# Antibody Fv variants against a cytosolic protein from Sporosarcina

The starting design is an antibody Fv that sits against a largely helical surface of its target, a cytosolic protein from Sporosarcina. All structures and binding effects described here are computed, and none is measured.

Target sequence: MNEFYDVLQLLKKFGVIIYTGNKRQDSIVMESEVKELYDHQFIDKQTYLQALLVLRREINKNDVR

Starting design: VH: QVQLVQSGAEVKKPGSSVKVSCKASGYTFTNYEMNWVRQAPGQGLEYLGIIIPIDGDTNYNEKFKGRVTITADKSTSTAYMELSSLRSEDTAVYYCARSWDLMTGVDLAFDVWGQGTMVTVSS VL: DVVMTQSPLSLPVTLGQPASISCRSSQSLLNSNGNNQLYWFQQRPGQSPRRLIYQASKRSSGVPDRFSGSGSGTDFTLKISRVEAEDVGVYYCMQDLESTTTFGQGTKLEIK

Residues are numbered sequentially along each chain, without an antibody numbering scheme, and binder residues are marked heavy or light.

Heavy Glu33, Asp55 and Asp57 form salt bridges with target Lys45, Arg56 and Lys35, respectively, and heavy Asn59 hydrogen-bonds to target Asp39. In CDR-H3, heavy Trp100 and Leu102 lie against target Leu49. The light chain uses CDR-L1 and CDR-L3 to meet the target loop from Gln41 to Asp44 and the flanking helices. Each candidate is built on and compared with the reference, the best design up to that point.

## Light Asp96→Trp

Light Asp96→Trp is strongly disfavored by the calculation. The CDR-L3 aspartate only grazes target Lys45, and the tryptophan variant cannot be placed reliably on the target. There may be too little room for an indole, or a negative charge near the lysine may help. The starting design remains the reference.

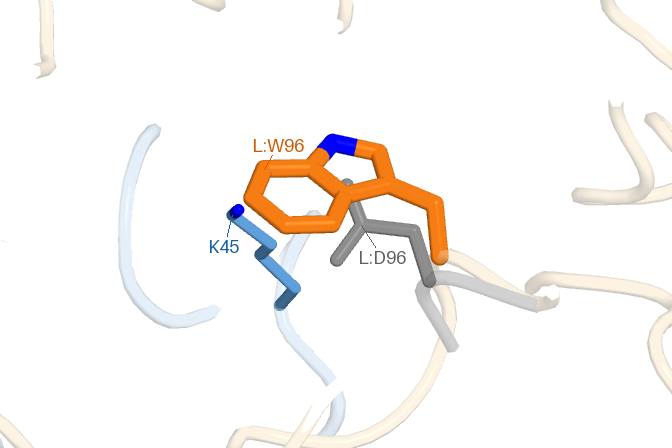
Light Asp96→Trp, overlaid on the starting pose near target Lys45, with the old side chain gray, the new one orange and target residues blue. In every panel, a dashed line is a polar contact in that particular model; only those that persist from model to model count as bonds in the text.

## Heavy Gly105→Leu

Heavy Gly105→Leu comes out far ahead in the prediction. Glycine at this CDR-H3 position has no lasting contact, whereas leucine rests against target Leu49, Gln50 and Leu53. Covering this mostly hydrophobic patch of helix probably accounts for the gain. The candidate becomes the reference.

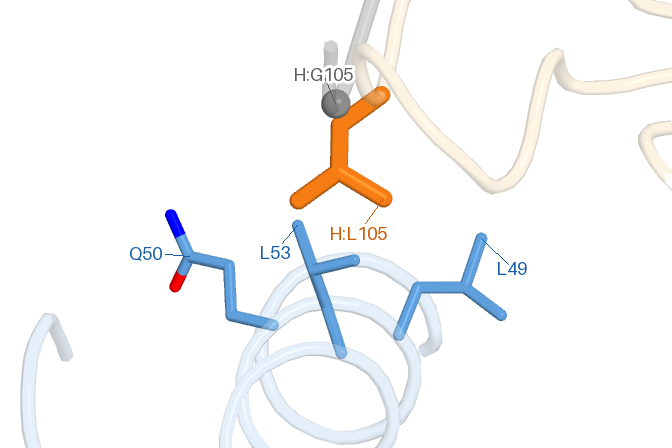
Heavy Gly105→Leu with target Leu49, Gln50 and Leu53.

## Heavy Leu105→Tyr

With heavy Leu105→Tyr, computed binding goes down sharply. Tyrosine still meets target Gln50 and Leu53 but loses Leu49, suggesting that a large, flat ring fits the patch less well than a branched aliphatic group. Leucine stays.

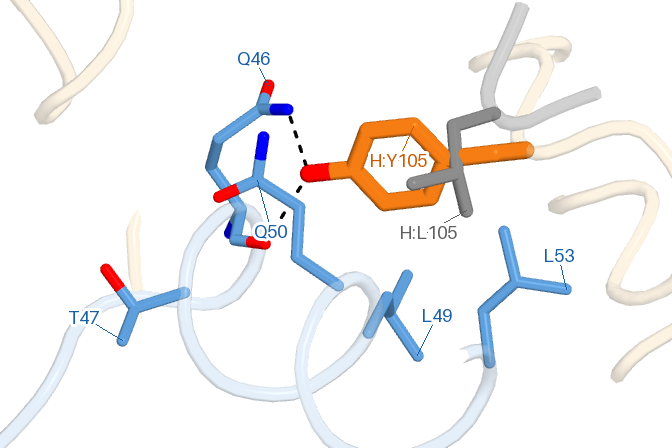
Heavy Leu105→Tyr beside target Gln46, Thr47, Leu49, Gln50 and Leu53.

## Heavy Trp100→Phe

Heavy Trp100→Phe gives a much poorer predicted binder and is set aside. In the reference, this CDR-H3 tryptophan leans on target Lys45 and Leu49. Phenylalanine keeps the same partners, so the contacts alone do not explain the loss, although the smaller ring may cover them less completely.

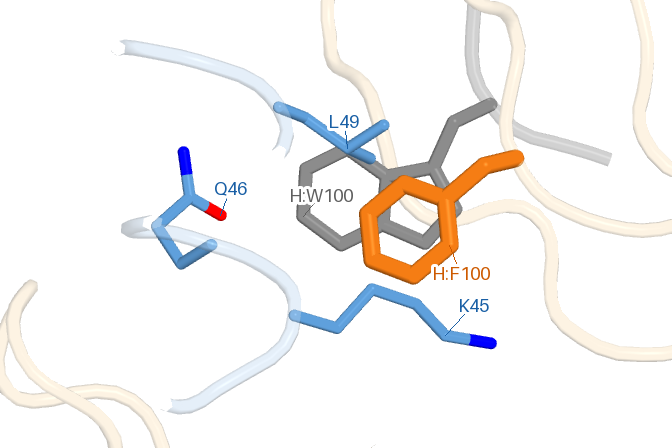
Heavy Trp100→Phe with target Lys45, Gln46 and Leu49.

## Heavy Trp100→Ser / heavy Met103→Gln

The candidate carrying heavy Trp100→Ser / heavy Met103→Gln underperforms in silico. Serine hardly reaches target Lys45 and Leu49, while heavy residue 103 only brushes target Leu53 in either form. Lost tryptophan packing is a plausible cause, but the mutations are not tested separately, and the contacts do not show why the drop is milder than with phenylalanine. Neither is kept.

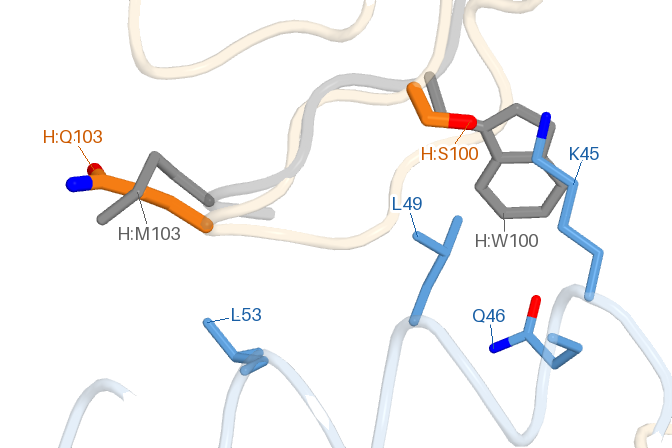
Heavy Trp100→Ser / heavy Met103→Gln near target Lys45, Gln46, Leu49 and Leu53.

## Heavy Trp100→Met

Heavy Trp100→Met falls far behind in the prediction. Methionine retains target Leu49 but gives up Lys45, and light Ser99 loses its hydrogen bond to the backbone of target Tyr38. The broad, rigid indole may both cover the target and steady the neighboring light-chain contacts. Tryptophan is retained.

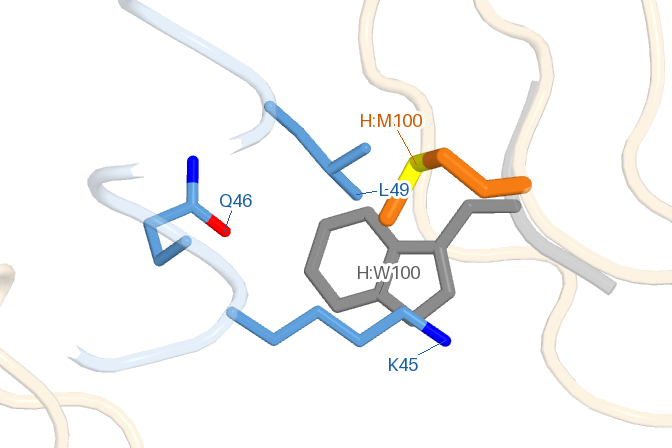
Heavy Trp100→Met with target Lys45, Gln46 and Leu49.

## Heavy Leu105→Ser / light Ser99→Leu

The calculation strongly disfavors heavy Leu105→Ser / light Ser99→Leu. In the reference, heavy Leu105 covers the patch around target Leu49, and light Ser99 in CDR-L3 touches target Tyr38 and hydrogen-bonds to its backbone. The candidate has no dependable pose. Losing the hydrophobic side chain, the hydroxyl or both could be responsible, and the reference stands.

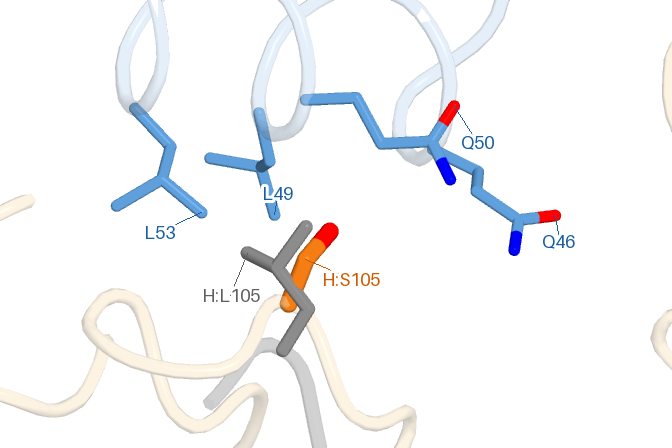
Heavy Leu105→Ser near target Gln46, Leu49, Gln50 and Leu53.

## Heavy Asp57→Val / light Leu97→Tyr

Heavy Asp57→Val / light Leu97→Tyr underperforms by a wide margin in silico. In CDR-H2, valine stays against target Lys35 but lacks the aspartate's hydrogen bond to target Tyr48. In CDR-L3, tyrosine preserves the main-chain hydrogen bond with target Lys45 and adds contact with target Asp44.

Other contacts shift as well. Light Glu98 leaves target Asp44 and gains a hydrogen bond to target Gln41, heavy Trp100 loses target Lys45, and light Ser99 loses its bond to target Tyr38. The bulky tyrosine may displace its neighbors, though its effect is not isolated. Both mutations are dropped.

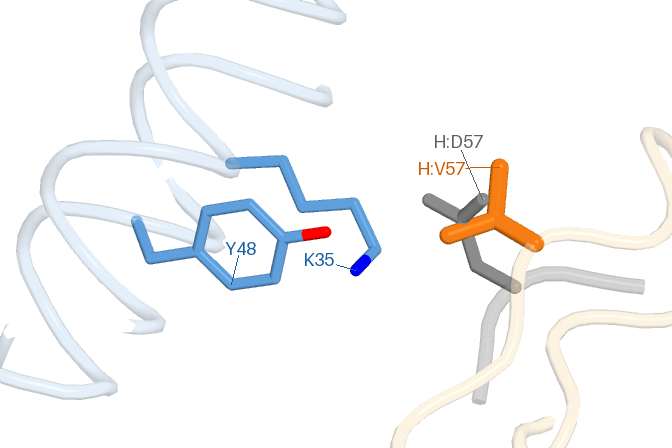
Heavy Asp57→Val with target Lys35 and Tyr48.

## Heavy Leu105→Tyr / light Leu97→Phe

Combining heavy Leu105→Tyr / light Leu97→Phe yields a far poorer predicted binder, which is not carried forward. Its placement is too uncertain to tell whether the packing around target Leu49 or the main-chain bond to target Lys45 survives. The tyrosine is already strongly disfavored alone, so the phenylalanine's contribution is unknown.

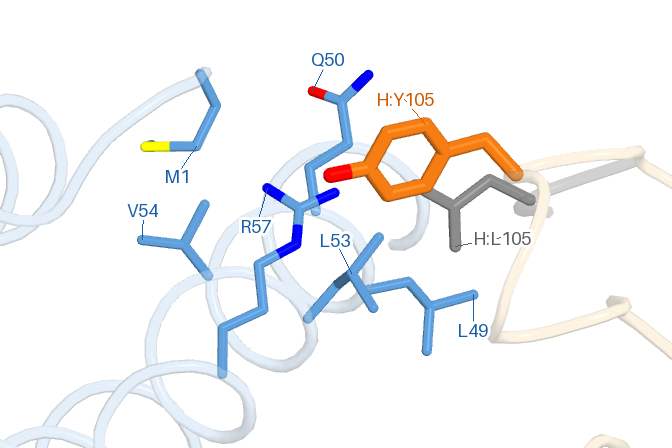
Heavy Leu105→Tyr among target residues including Leu49, Gln50, Leu53 and Arg57.

## Light Ser99→Lys

Computed binding goes down with light Ser99→Lys. Lysine still touches target Tyr38 and extends to target Asp39, but the hydrogen bond moves from the backbone of the former to that of the latter. A short serine may hold this spot better than a long, flexible side chain. Serine is kept.

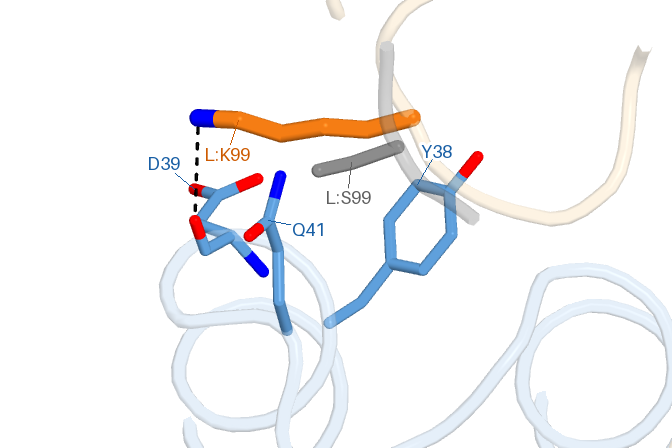
Light Ser99→Lys with target Tyr38, Asp39 and Gln41.

## Light Ser32→Arg

Light Ser32→Arg comes out far behind in the prediction, leaving the reference unchanged. This CDR-L1 serine hydrogen-bonds to target Asp44 and Thr47, and its backbone also bonds to that aspartate. With arginine, no reliable binding arrangement emerges. Although its charge complements target Asp44, arginine is probably too long for this compact polar network.

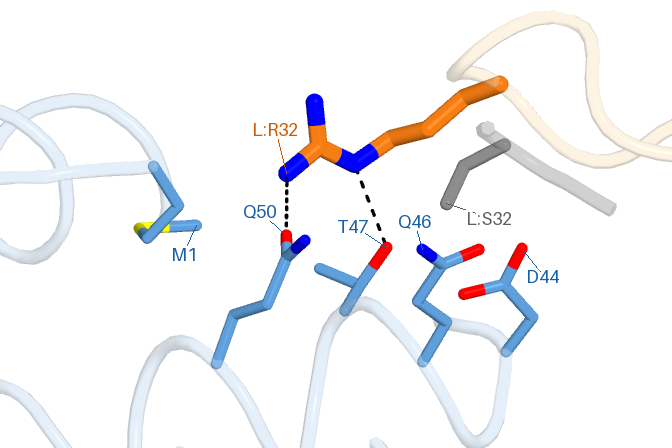
Light Ser32→Arg near target Asp44, Gln46, Thr47 and Gln50.

## Light Glu98→Met

Light Glu98→Met outperforms the reference in silico and replaces it. Methionine in CDR-L3 maintains the glutamate's contacts with target Gln41 and Asp44 and also reaches target Ile43. The gain may reflect this added hydrophobic contact, the removal of a negative charge beside target Asp44, or both.

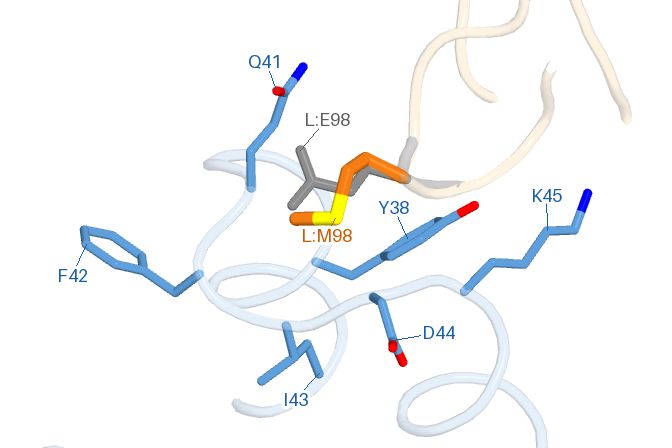
Light Glu98→Met with target Tyr38 and the stretch from Gln41 to Lys45.

## Heavy Asp55→Ala

Heavy Asp55→Ala leaves computed binding about the same. The CDR-H2 aspartate forms a salt bridge with target Arg56 but also lies near the negative charge of target Glu31, and alanine has little contact with either. Losing an attraction and a repulsion together may roughly cancel. The reference is unchanged.

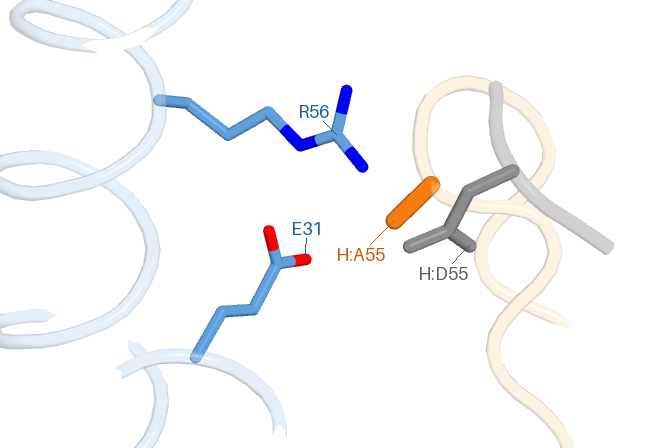
Heavy Asp55→Ala with target Glu31 and Arg56.

## Heavy Glu33→Arg

Heavy Glu33→Arg is disfavored by the calculation. The charge reversal in CDR-H1 removes the salt bridge with target Lys45. Arginine instead lies against target Leu49, while heavy Leu102 loses that residue and heavy Trp100 loses target Lys45. An acid appears better suited beside the lysine, and glutamate stays.

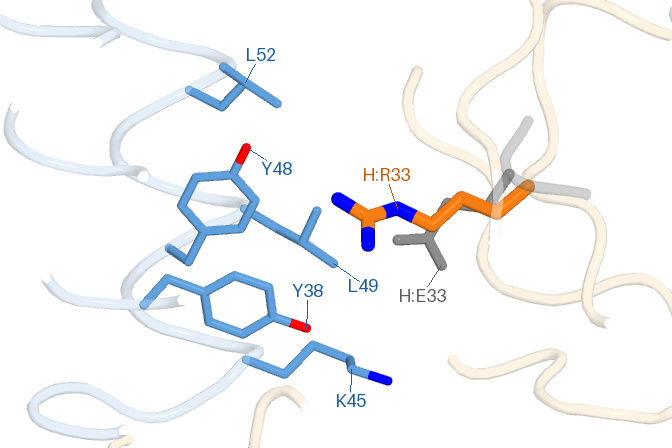
Heavy Glu33→Arg near target Tyr38, Lys45, Tyr48, Leu49 and Leu52.

## Heavy Asp57→Ile

Heavy Asp57→Ile comes out about level in the prediction and is not adopted. Isoleucine remains against target Lys35 but forfeits the salt bridge to it and the hydrogen bond to target Tyr48. The backbone of light Met98 gains a hydrogen bond to target Tyr38. Either the changes offset each other or the aspartate's polar contacts contribute little.

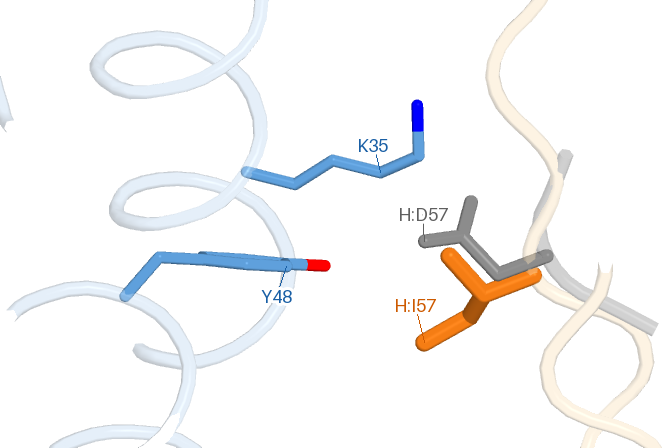
Heavy Asp57→Ile with target Lys35 and Tyr48.

## Heavy Leu105→Val

In silico, heavy Leu105→Val performs much like the reference. Valine reaches target Leu49, Gln50 and Leu53 as leucine does, supporting the inference that this patch suits a branched aliphatic side chain. The reference keeps leucine.

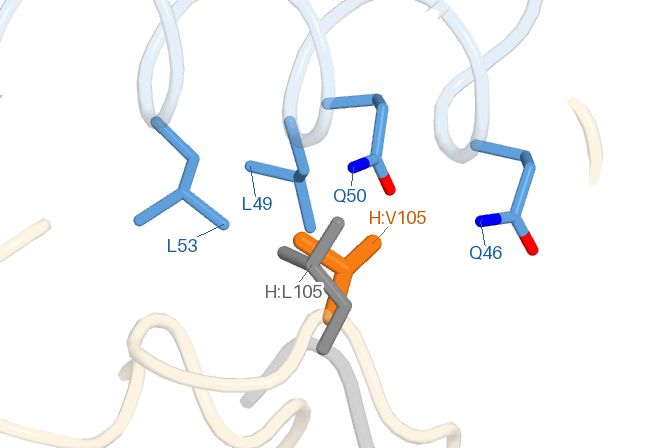
Heavy Leu105→Val beside target Gln46, Leu49, Gln50 and Leu53.

## Heavy Ile52→Asp / heavy Asp55→Ala

Heavy Ile52→Asp / heavy Asp55→Ala is a better predicted binder and becomes the reference. Heavy Ile52 only skims target Tyr48 and Leu52, whereas the new aspartate takes over the salt bridge to target Arg56 from heavy Asp55. Heavy Ile54 now also rests on that arginine, and the light Met98 backbone bonds to target Tyr38. Against this, heavy Asp57 comes close to the like-charged target Glu31, heavy Leu102 loses target Leu49, and light Thr100 loses a hydrogen bond to target Gln41.

Since the alanine alone makes no clear difference, the gain probably comes from heavy Asp52, perhaps as a better-placed partner for the arginine. Whether it also requires the alanine is untested.

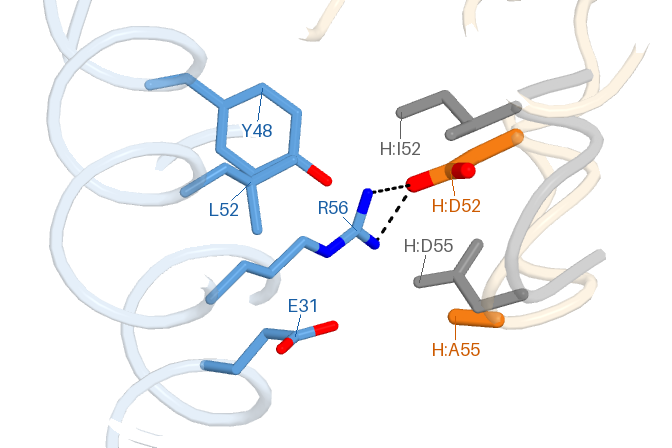
Heavy Ile52→Asp / heavy Asp55→Ala with target Glu31, Tyr48, Leu52 and Arg56.

## Heavy Asp57→Tyr

Computed binding is essentially unchanged by heavy Asp57→Tyr. Tyrosine keeps the contact with target Lys35 and replaces the charge repulsion at target Glu31 with packing and a hydrogen bond. The contacts do not explain why this brings no gain, and aspartate is retained.

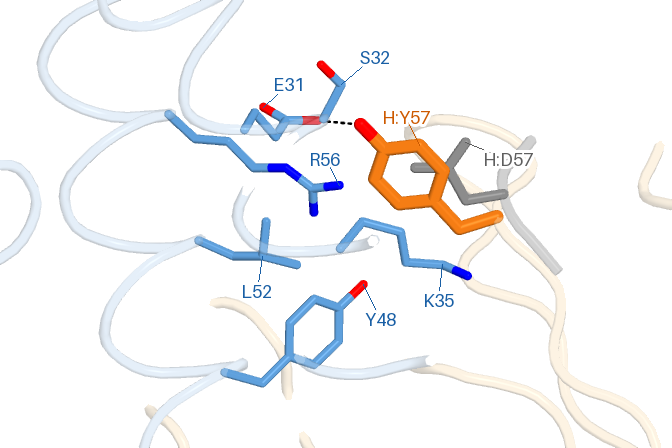
Heavy Asp57→Tyr among target residues including Glu31, Lys35 and Tyr48.

## Heavy Ile52→Asp / heavy Asp55→Ala / heavy Gly105→Leu / light Glu98→Met

The best design of the series carries these four mutations. It is a far better predicted binder than the starting design, and its interface is modelled with confidence.

Final design: VH: QVQLVQSGAEVKKPGSSVKVSCKASGYTFTNYEMNWVRQAPGQGLEYLGIIDPIAGDTNYNEKFKGRVTITADKSTSTAYMELSSLRSEDTAVYYCARSWDLMTLVDLAFDVWGQGTMVTVSS VL: DVVMTQSPLSLPVTLGQPASISCRSSQSLLNSNGNNQLYWFQQRPGQSPRRLIYQASKRSSGVPDRFSGSGSGTDFTLKISRVEAEDVGVYYCMQDLMSTTTFGQGTKLEIK

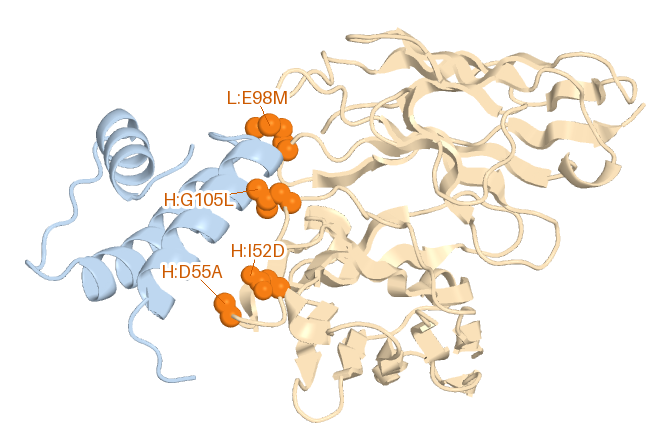
The final complex, with the target pale blue, the binder pale orange and side chains that differ from the start as orange spheres.

## What the predictions favor

On the target helix bearing Lys45, Leu49 and Leu53, the predictions favor hydrophobic cover from tryptophan at heavy 100 and leucine or valine at heavy 105. At the adjoining loop, they prefer methionine to glutamate at light 98, within reach of target Ile43.

Around this core, they favor acids at heavy 33 and heavy 52, paired with target Lys45 and Arg56, the latter tested only with alanine at heavy 55. Small hydrogen-bonding serines suit light 32, facing target Asp44 and Thr47, and light 99, facing the backbone of target Tyr38. Heavy 57 is more permissive, accepting aspartate, isoleucine or tyrosine about equally.

The predictions argue against smaller side chains at heavy 100, glycine or tyrosine at heavy 105, tryptophan at light 96, and long basic residues at heavy 33, light 32 or light 99. Aromatic residues at light 97 appear only in disfavored double mutants, so the case against them is less certain.